Target, DNA polymerase III subunit chi from an unclassified Ferrovum: MTRIDFYTHVKDQVLVAQKLIQKAWEQKKTIWVRTATQHQAETLDALLWQINPTSVIPHCLSNDPIANEVPIVIDCAGQTPWHHDCLVNLHPERFDYFARFQRLLEIVSIDEQDRQAARLRFQYYRDRGFEIYTHDLSRK

Starting nanobody (VHH): EVQLVESGGGLVQAGGSLGLSCSASGLTFSSYIMGWYRQAPGKQREFVARIDYSDRTNYADTVKGRFTISRDNAKNTVYLQMNSLKPEDTAVYYCSSVSPRGEQYWGQGTLVTVSS

Modelled complex:
């Protein structure tokens, strides 16, 4: 059953996503990332490409021809995922495939619209009996 | 069985140019991230350039604008064109590859010496 972790009061969703992806990759997990916009996907993709010059995190956008071979995929379109260790969600809507994943990491910005959307997702998961943990990053 | 073989190293005058190549075998080259690193005597190995499977490049600040990485997937070869060479560029240059699963492989290195 999917374990759900909410990271709240996030000032920079892309930076928090990068740190969570790094940690999950060090644990040898596959990672599927759902972004709200193509720009956000491209920003995260560029950040992962640049952040560690001595160690490379293999990743690509979901529309890359080799995406089915790559353990870290960044998707804006809502494609059906093909690996299911970790889901990192930056999108305000609930991902229809979230229950296929072992773990869901919800990243909620300080923006009021994001927080309102996240409350709806939190209520949805709670009402269905998922295990939920909350991490308040207001000092980050 | 991944093997990376560098070539093209040598002695060059400051301000000159040199092209390095790295032939790769034992891998599905088009799905690997390729890169160049260098190590000067008494220094740690440092990043120079890398190129991903979509031909996106990244460069160390010290070489940006002077060096160009490229790849030819048909020949399983990655290149490093080095222009406006400085004595500080003197090092052993290593080819590197990273598999889709994050496994990293290294070549044996090729020496580049830039004389003033």

The site on the target combines helix residues, including D45, W49, Q50 and E69, with a loop running from N52 through V56 and further loop residues such as D64 and I66. It offers hydrophobic side chains, backbone groups and negative charges. Numbering is sequential along each chain, without an antibody scheme. All structures and binding effects here are computed, not measured.

## Mutant 1: R50->Y, Y53->Q, P100->L, R101->T

Together, these changes to the binder's CDR2 and CDR3 loops are predicted to weaken binding. Neither the starting design nor the mutant can be placed reliably on the target, so contacts offer no explanation. The starting sequence stays.

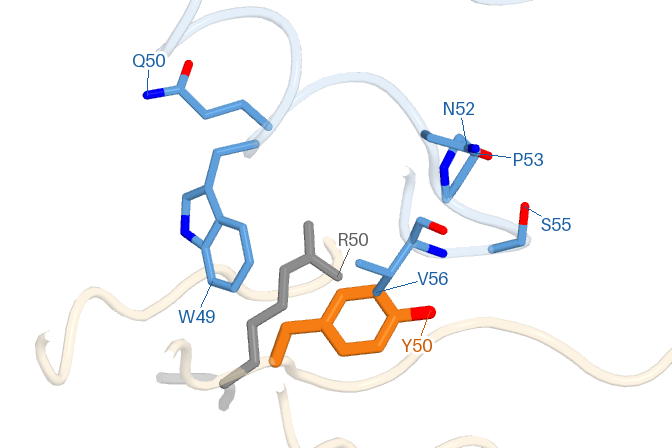
R50->Y, with the old side chain in gray, the new one in orange, and target W49, Q50, N52, P53, S55 and V56 in blue. These views use one predicted model apiece and draw its polar contacts as dashes; the text follows the consensus of the predictions, so the two can differ.

## Mutant 2: I33->V, Y53->K, R56->T, P100->W

This set, spread over all three CDRs, is expected to hurt and is dropped. The binding geometry remains uncertain, and no single change can be blamed.

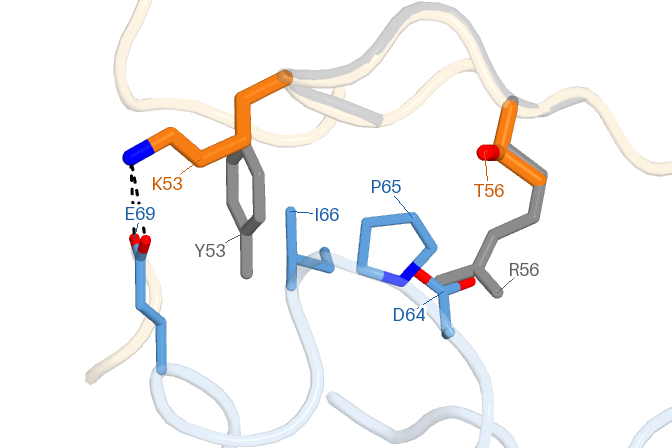
Y53->K and R56->T with target D64, P65, I66 and E69, the old binder overlaid on the new pose.

## Mutant 3: V98->F

Phenylalanine at this CDR3 position is predicted to boost binding. The nanobody now has a defined pose, with F98 against target S55 and V56, so the larger side chain may help seat it on that loop. This becomes the best design so far.

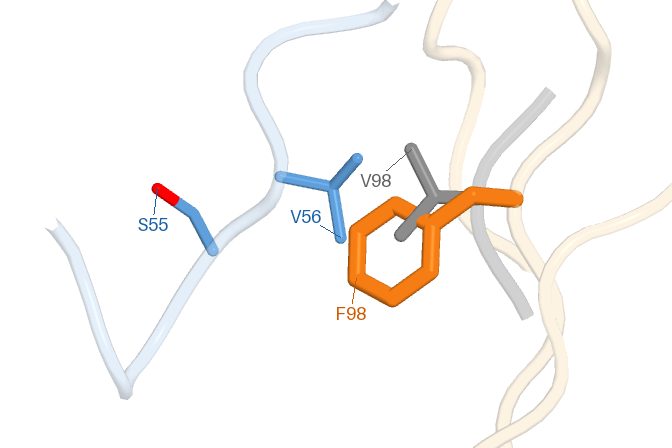
V98->F with target S55 and V56.

## Mutant 4: I51->L

This conservative CDR2 swap is predicted to be deleterious. Binder I51 only grazes target W49, yet the pose becomes uncertain with leucine. The isoleucine, which is kept, may matter for the shape of CDR2.

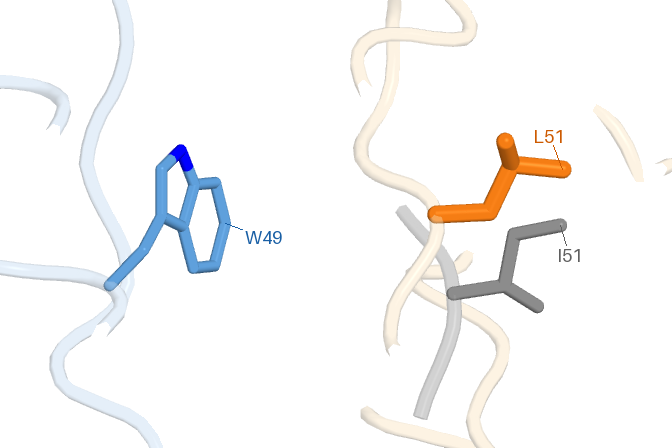
I51->L with target W49.

## Mutant 5: N58->P

Proline here in CDR2 is predicted to diminish binding sharply and is discarded. Binder N58 rests against target W49, whereas the mutant has no dependable placement. Proline restricts the backbone and removes its NH, which could distort this stretch.

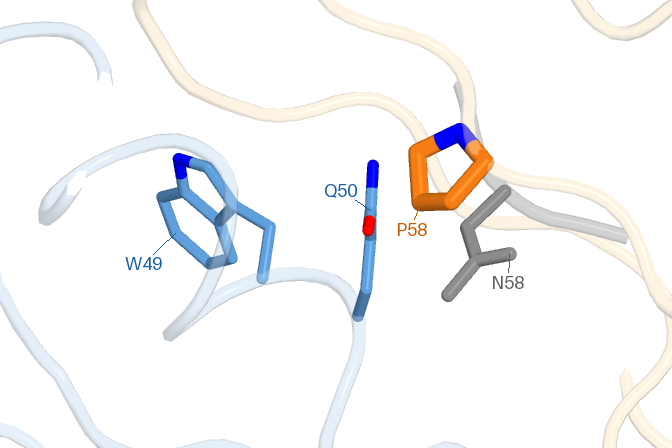
N58->P with target W49 and Q50.

## Mutant 6: I33->V

Tried alone, this CDR1 change is expected to hurt, so I33 stays. The isoleucine lies against target W49 and V56, and shortening it leaves the pose unresolved. Lost packing is a plausible cause, at least with the present neighbors.

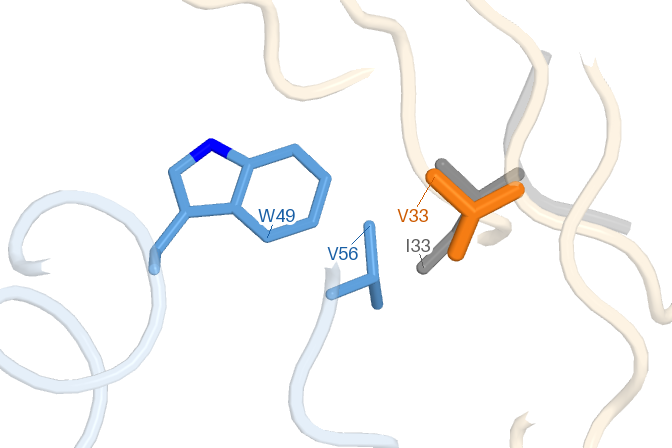
I33->V with target W49 and V56.

## Mutant 7: T57->R

Arginine at this CDR2 position is predicted to be neutral and is not adopted. The backbone hydrogen bond from binder T57 to target W49 gives way to a glancing contact. The contacts do not explain why that costs so little.

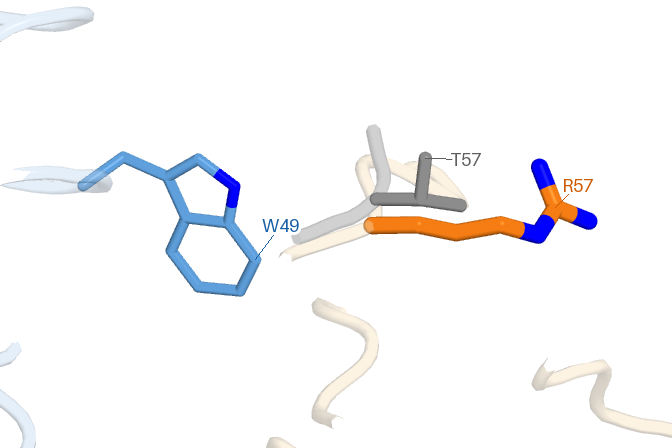
T57->R with target W49.

## Mutant 8: S31->D

Adding an acid to CDR1 is predicted to leave binding about the same. Binder S31 just brushes target I66 and E69. Aspartate puts a like charge near E69, and binder P100 loses its contact with that residue, so this edge of the interface seems tolerant. S31 is retained.

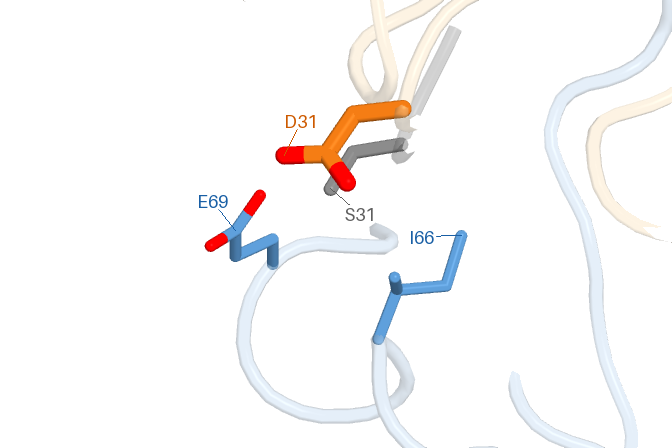
S31->D with target I66 and E69.

## Mutant 9: N58->L

Leucine at position 58 is predicted to strengthen binding greatly. Where asparagine meets only target W49, leucine also reaches Q50 and P53. A nonpolar side chain probably suits the tryptophan and proline rings, without the backbone restriction of N58->P. L58 joins F98 in the best design so far.

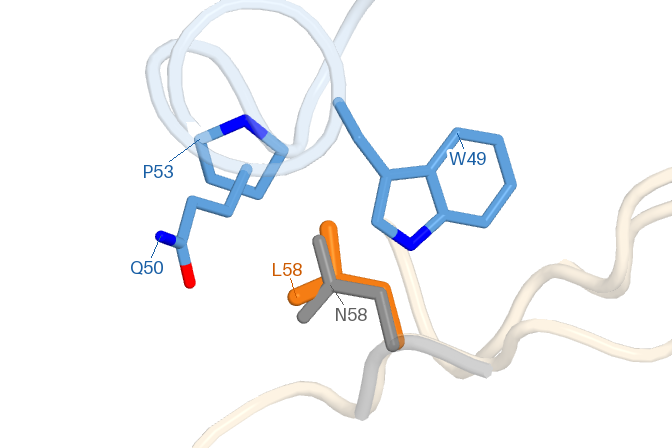
N58->L with target W49, Q50 and P53.

## Mutant 10: D52->Y

This CDR2 change is predicted to be strongly deleterious and is rejected. Binder D52 sits against target W49, and with tyrosine no clear pose emerges. There may simply be no room for a ring here.

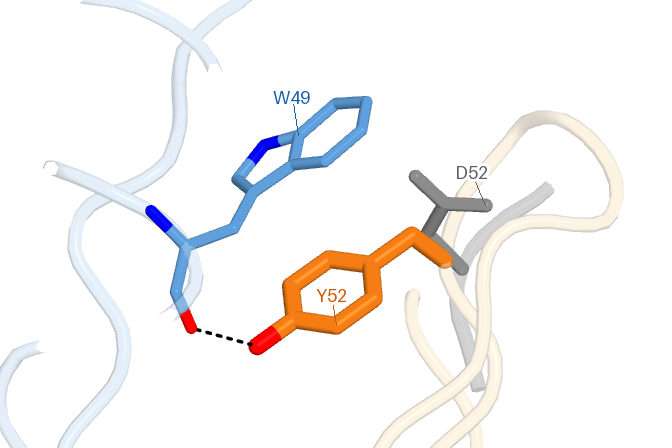
D52->Y with target W49.

## Mutant 11: I51->F

Phenylalanine at 51 is expected to hurt badly. The faint contact with target W49 fades, and other binder residues suffer: R50 loses its hydrogen bond to the target's S55 backbone, Y53 its bond to D64, and L58 its contact with target P53. Together with I51->L, this suggests that I51 holds CDR2 in position. It stays.

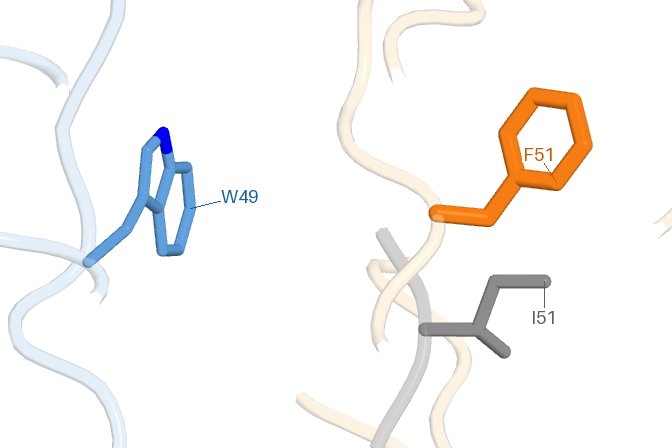
I51->F with target W49.

## Mutant 12: D52->V, Y53->R

This CDR2 pair is predicted to weaken binding greatly and is not kept. Binder V52 still touches target W49. R53 trades tyrosine's hydrogen bond and packing with target D64 for a salt bridge while staying against I66, which binder P100 now also reaches.

However, binder R50 loses its packing against W49 and its bond to the target's N52 backbone, and binder T57 loses its backbone bond to W49. Those losses may outweigh the new salt bridge, though either change could be responsible.

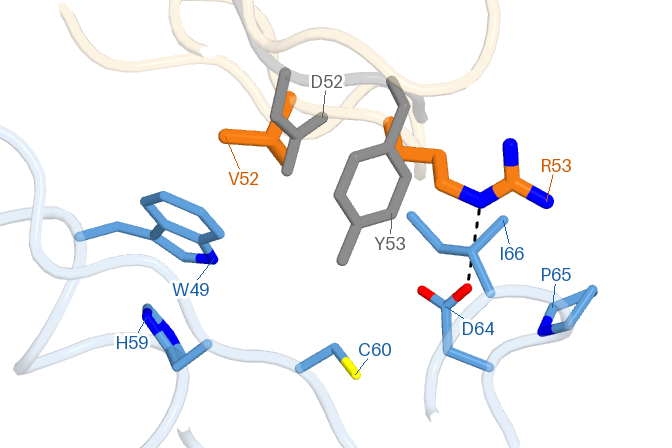
D52->V and Y53->R with target W49, H59, C60, D64, P65 and I66.

## Mutant 13: R56->E

Reversing this CDR2 charge is predicted to diminish binding. Binder R56 forms a salt bridge with target D45 and lies against W49. Glutamate keeps the W49 contact but puts a negative charge beside D45. Binder R50's bond to target S55 and L58's contact with target P53 also disappear. R56 remains.

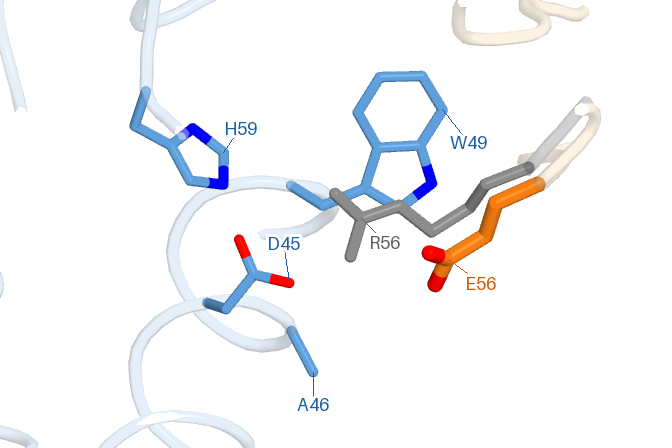
R56->E with target D45, A46, W49 and H59.

## Mutant 14: F98->S

Shrinking residue 98 to serine is predicted to be neutral. Serine still contacts target V56, although binder R50 loses its bond to target S55 and P100 its contact with E69. The ring that helped earlier thus looks dispensable, perhaps because L58 now steadies the pose. The best design so far keeps F98.

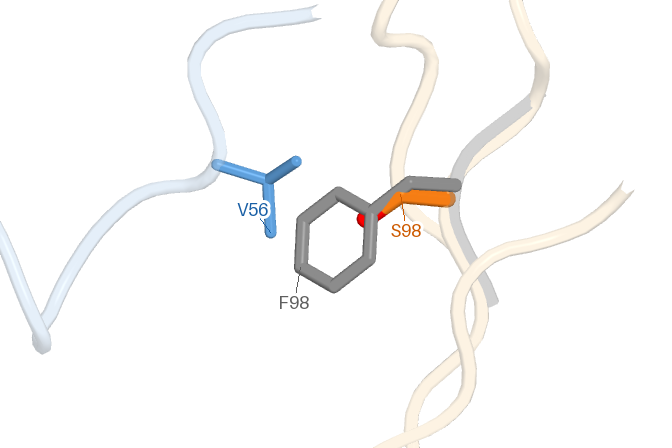
F98->S with target V56.

## Mutant 15: R56->S

Serine at 56 is expected to hurt severely and is dropped. The salt bridge to target D45 vanishes and little contact with W49 survives. Binder Y53 also lets go of D64, and T57 loses its backbone bond to W49. Since glutamate does less predicted harm despite its charge, a side chain long enough to cover W49 probably matters alongside the salt bridge.

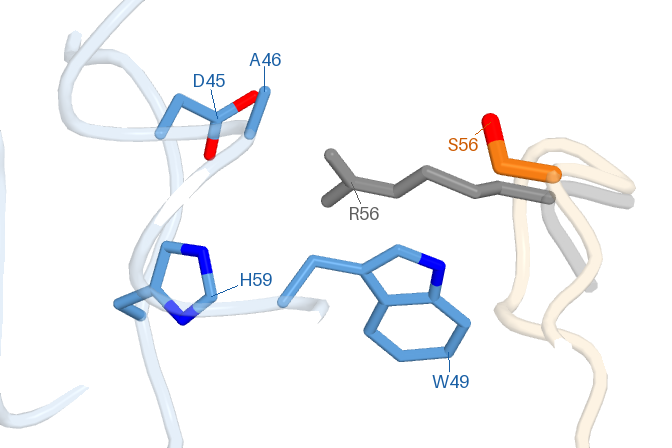
R56->S with target D45, A46, W49 and H59.

## Mutant 16: I33->T, D52->G

These two changes are predicted to be beneficial, and both are carried forward. Binder T33 keeps contact with target W49 but not V56, G52 hardly reaches W49, and P100 gains contact with I66.

Less contact at the changed positions does not readily explain a gain. Glycine may relieve crowding or avoid burying a charge beside W49, which would fit the poor predictions for mutants carrying tyrosine or valine there. Neither change is tested alone, however.

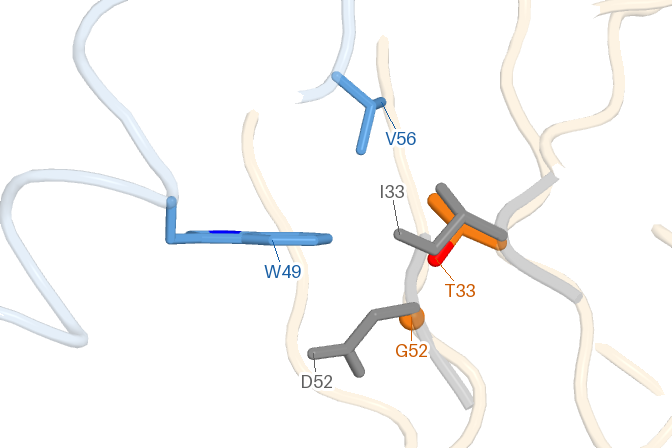
I33->T and D52->G with target W49 and V56.

## Mutant 17: S31->T, S54->K, D55->G, F98->T

As a group, these changes are predicted to boost binding, and they enter the best design so far. Binder T31 settles against target I66, which serine only skims. K54 forms a salt bridge with target D64, where S54 has no lasting contact. Binder position 55 has no steady partner before or after, and T98 maintains the contact with target V56. Elsewhere, binder T33 picks up V56 and P100 loses E69.

Adding a lysine and removing an aspartate plausibly suits this acidic site, but the credit cannot be divided among the changes.

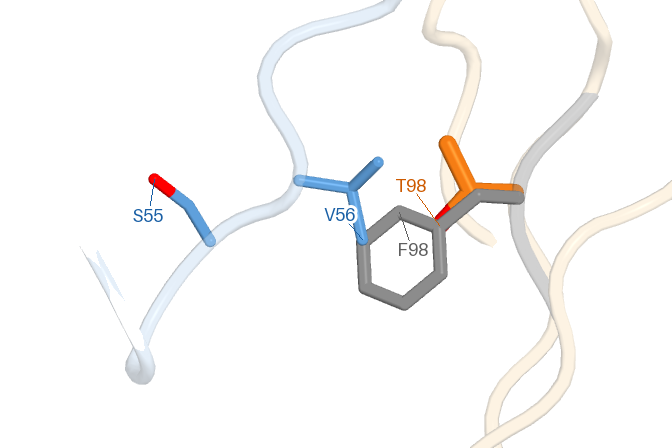
F98->T with target S55 and V56.

## Mutant 18: P100->L

Leucine at this CDR3 position is predicted to weaken binding, so P100 stays. Proline contacts target I66, while leucine extends to E69 and V70 as well. Meanwhile binder T31 loses I66 and L58 loses W49, suggesting that the extra bulk shifts the nanobody away from more useful contacts.

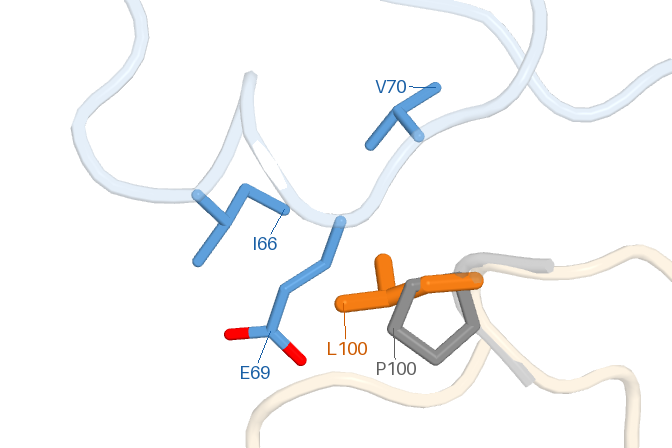
P100->L with target I66, E69 and V70.

## The resulting design and what the target wants

The best design overall is mutant 17: EVQLVESGGGLVQAGGSLGLSCSASGLTFSTYTMGWYRQAPGKQREFVARIGYKGRTLYADTVKGRFTISRDNAKNTVYLQMNSLKPEDTAVYYCSSTSPRGEQYWGQGTLVTVSS

Relative to the start, it carries S31->T, I33->T, D52->G, S54->K, D55->G, N58->L and V98->T. It is predicted to bind far better, with a confidently modelled interface.

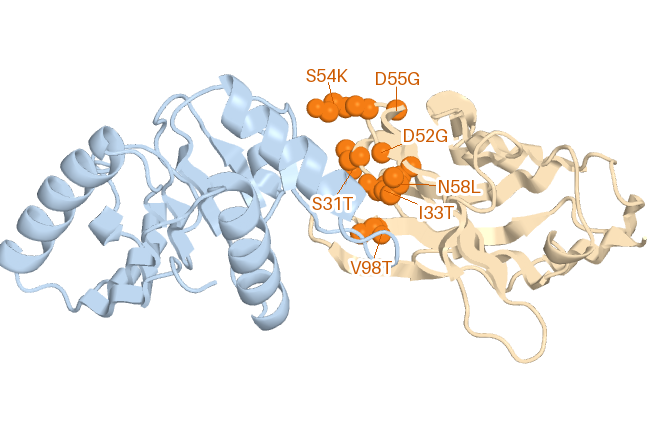
The final complex, with the target in pale blue, the binder in pale orange and side chains that differ from the start as orange spheres.

The predictions favor a binder that surrounds target W49, mainly with CDR2. The clearest preferences are a nonpolar leucine at 58, against W49 and Q50, and a long, positive arginine at 56, covering W49 and pairing with D45. Binder R50 also lies against W49 and hydrogen-bonds to the target backbone at W49, N52, P53 and S55, although it is never changed alone. T57 adds a backbone bond to W49, and T33 touches both W49 and target V56.

Around that center, the favored design meets target D64 with a hydrogen bond from Y53 and a positive charge from K54, and meets I66 with Y53 and the compact T31 and P100. Binder position 98 contacts target V56 and accepts small side chains in designs carrying L58. In the unchanged framework, Y37 bonds to the backbone of target T54 and F47 rests on target P53.

The predictions argue against replacing binder I51, adding bulk at 52 or 100, putting proline at 58, or making 56 short or acidic. They also disfavor new peripheral contacts that come at the expense of those around target W49.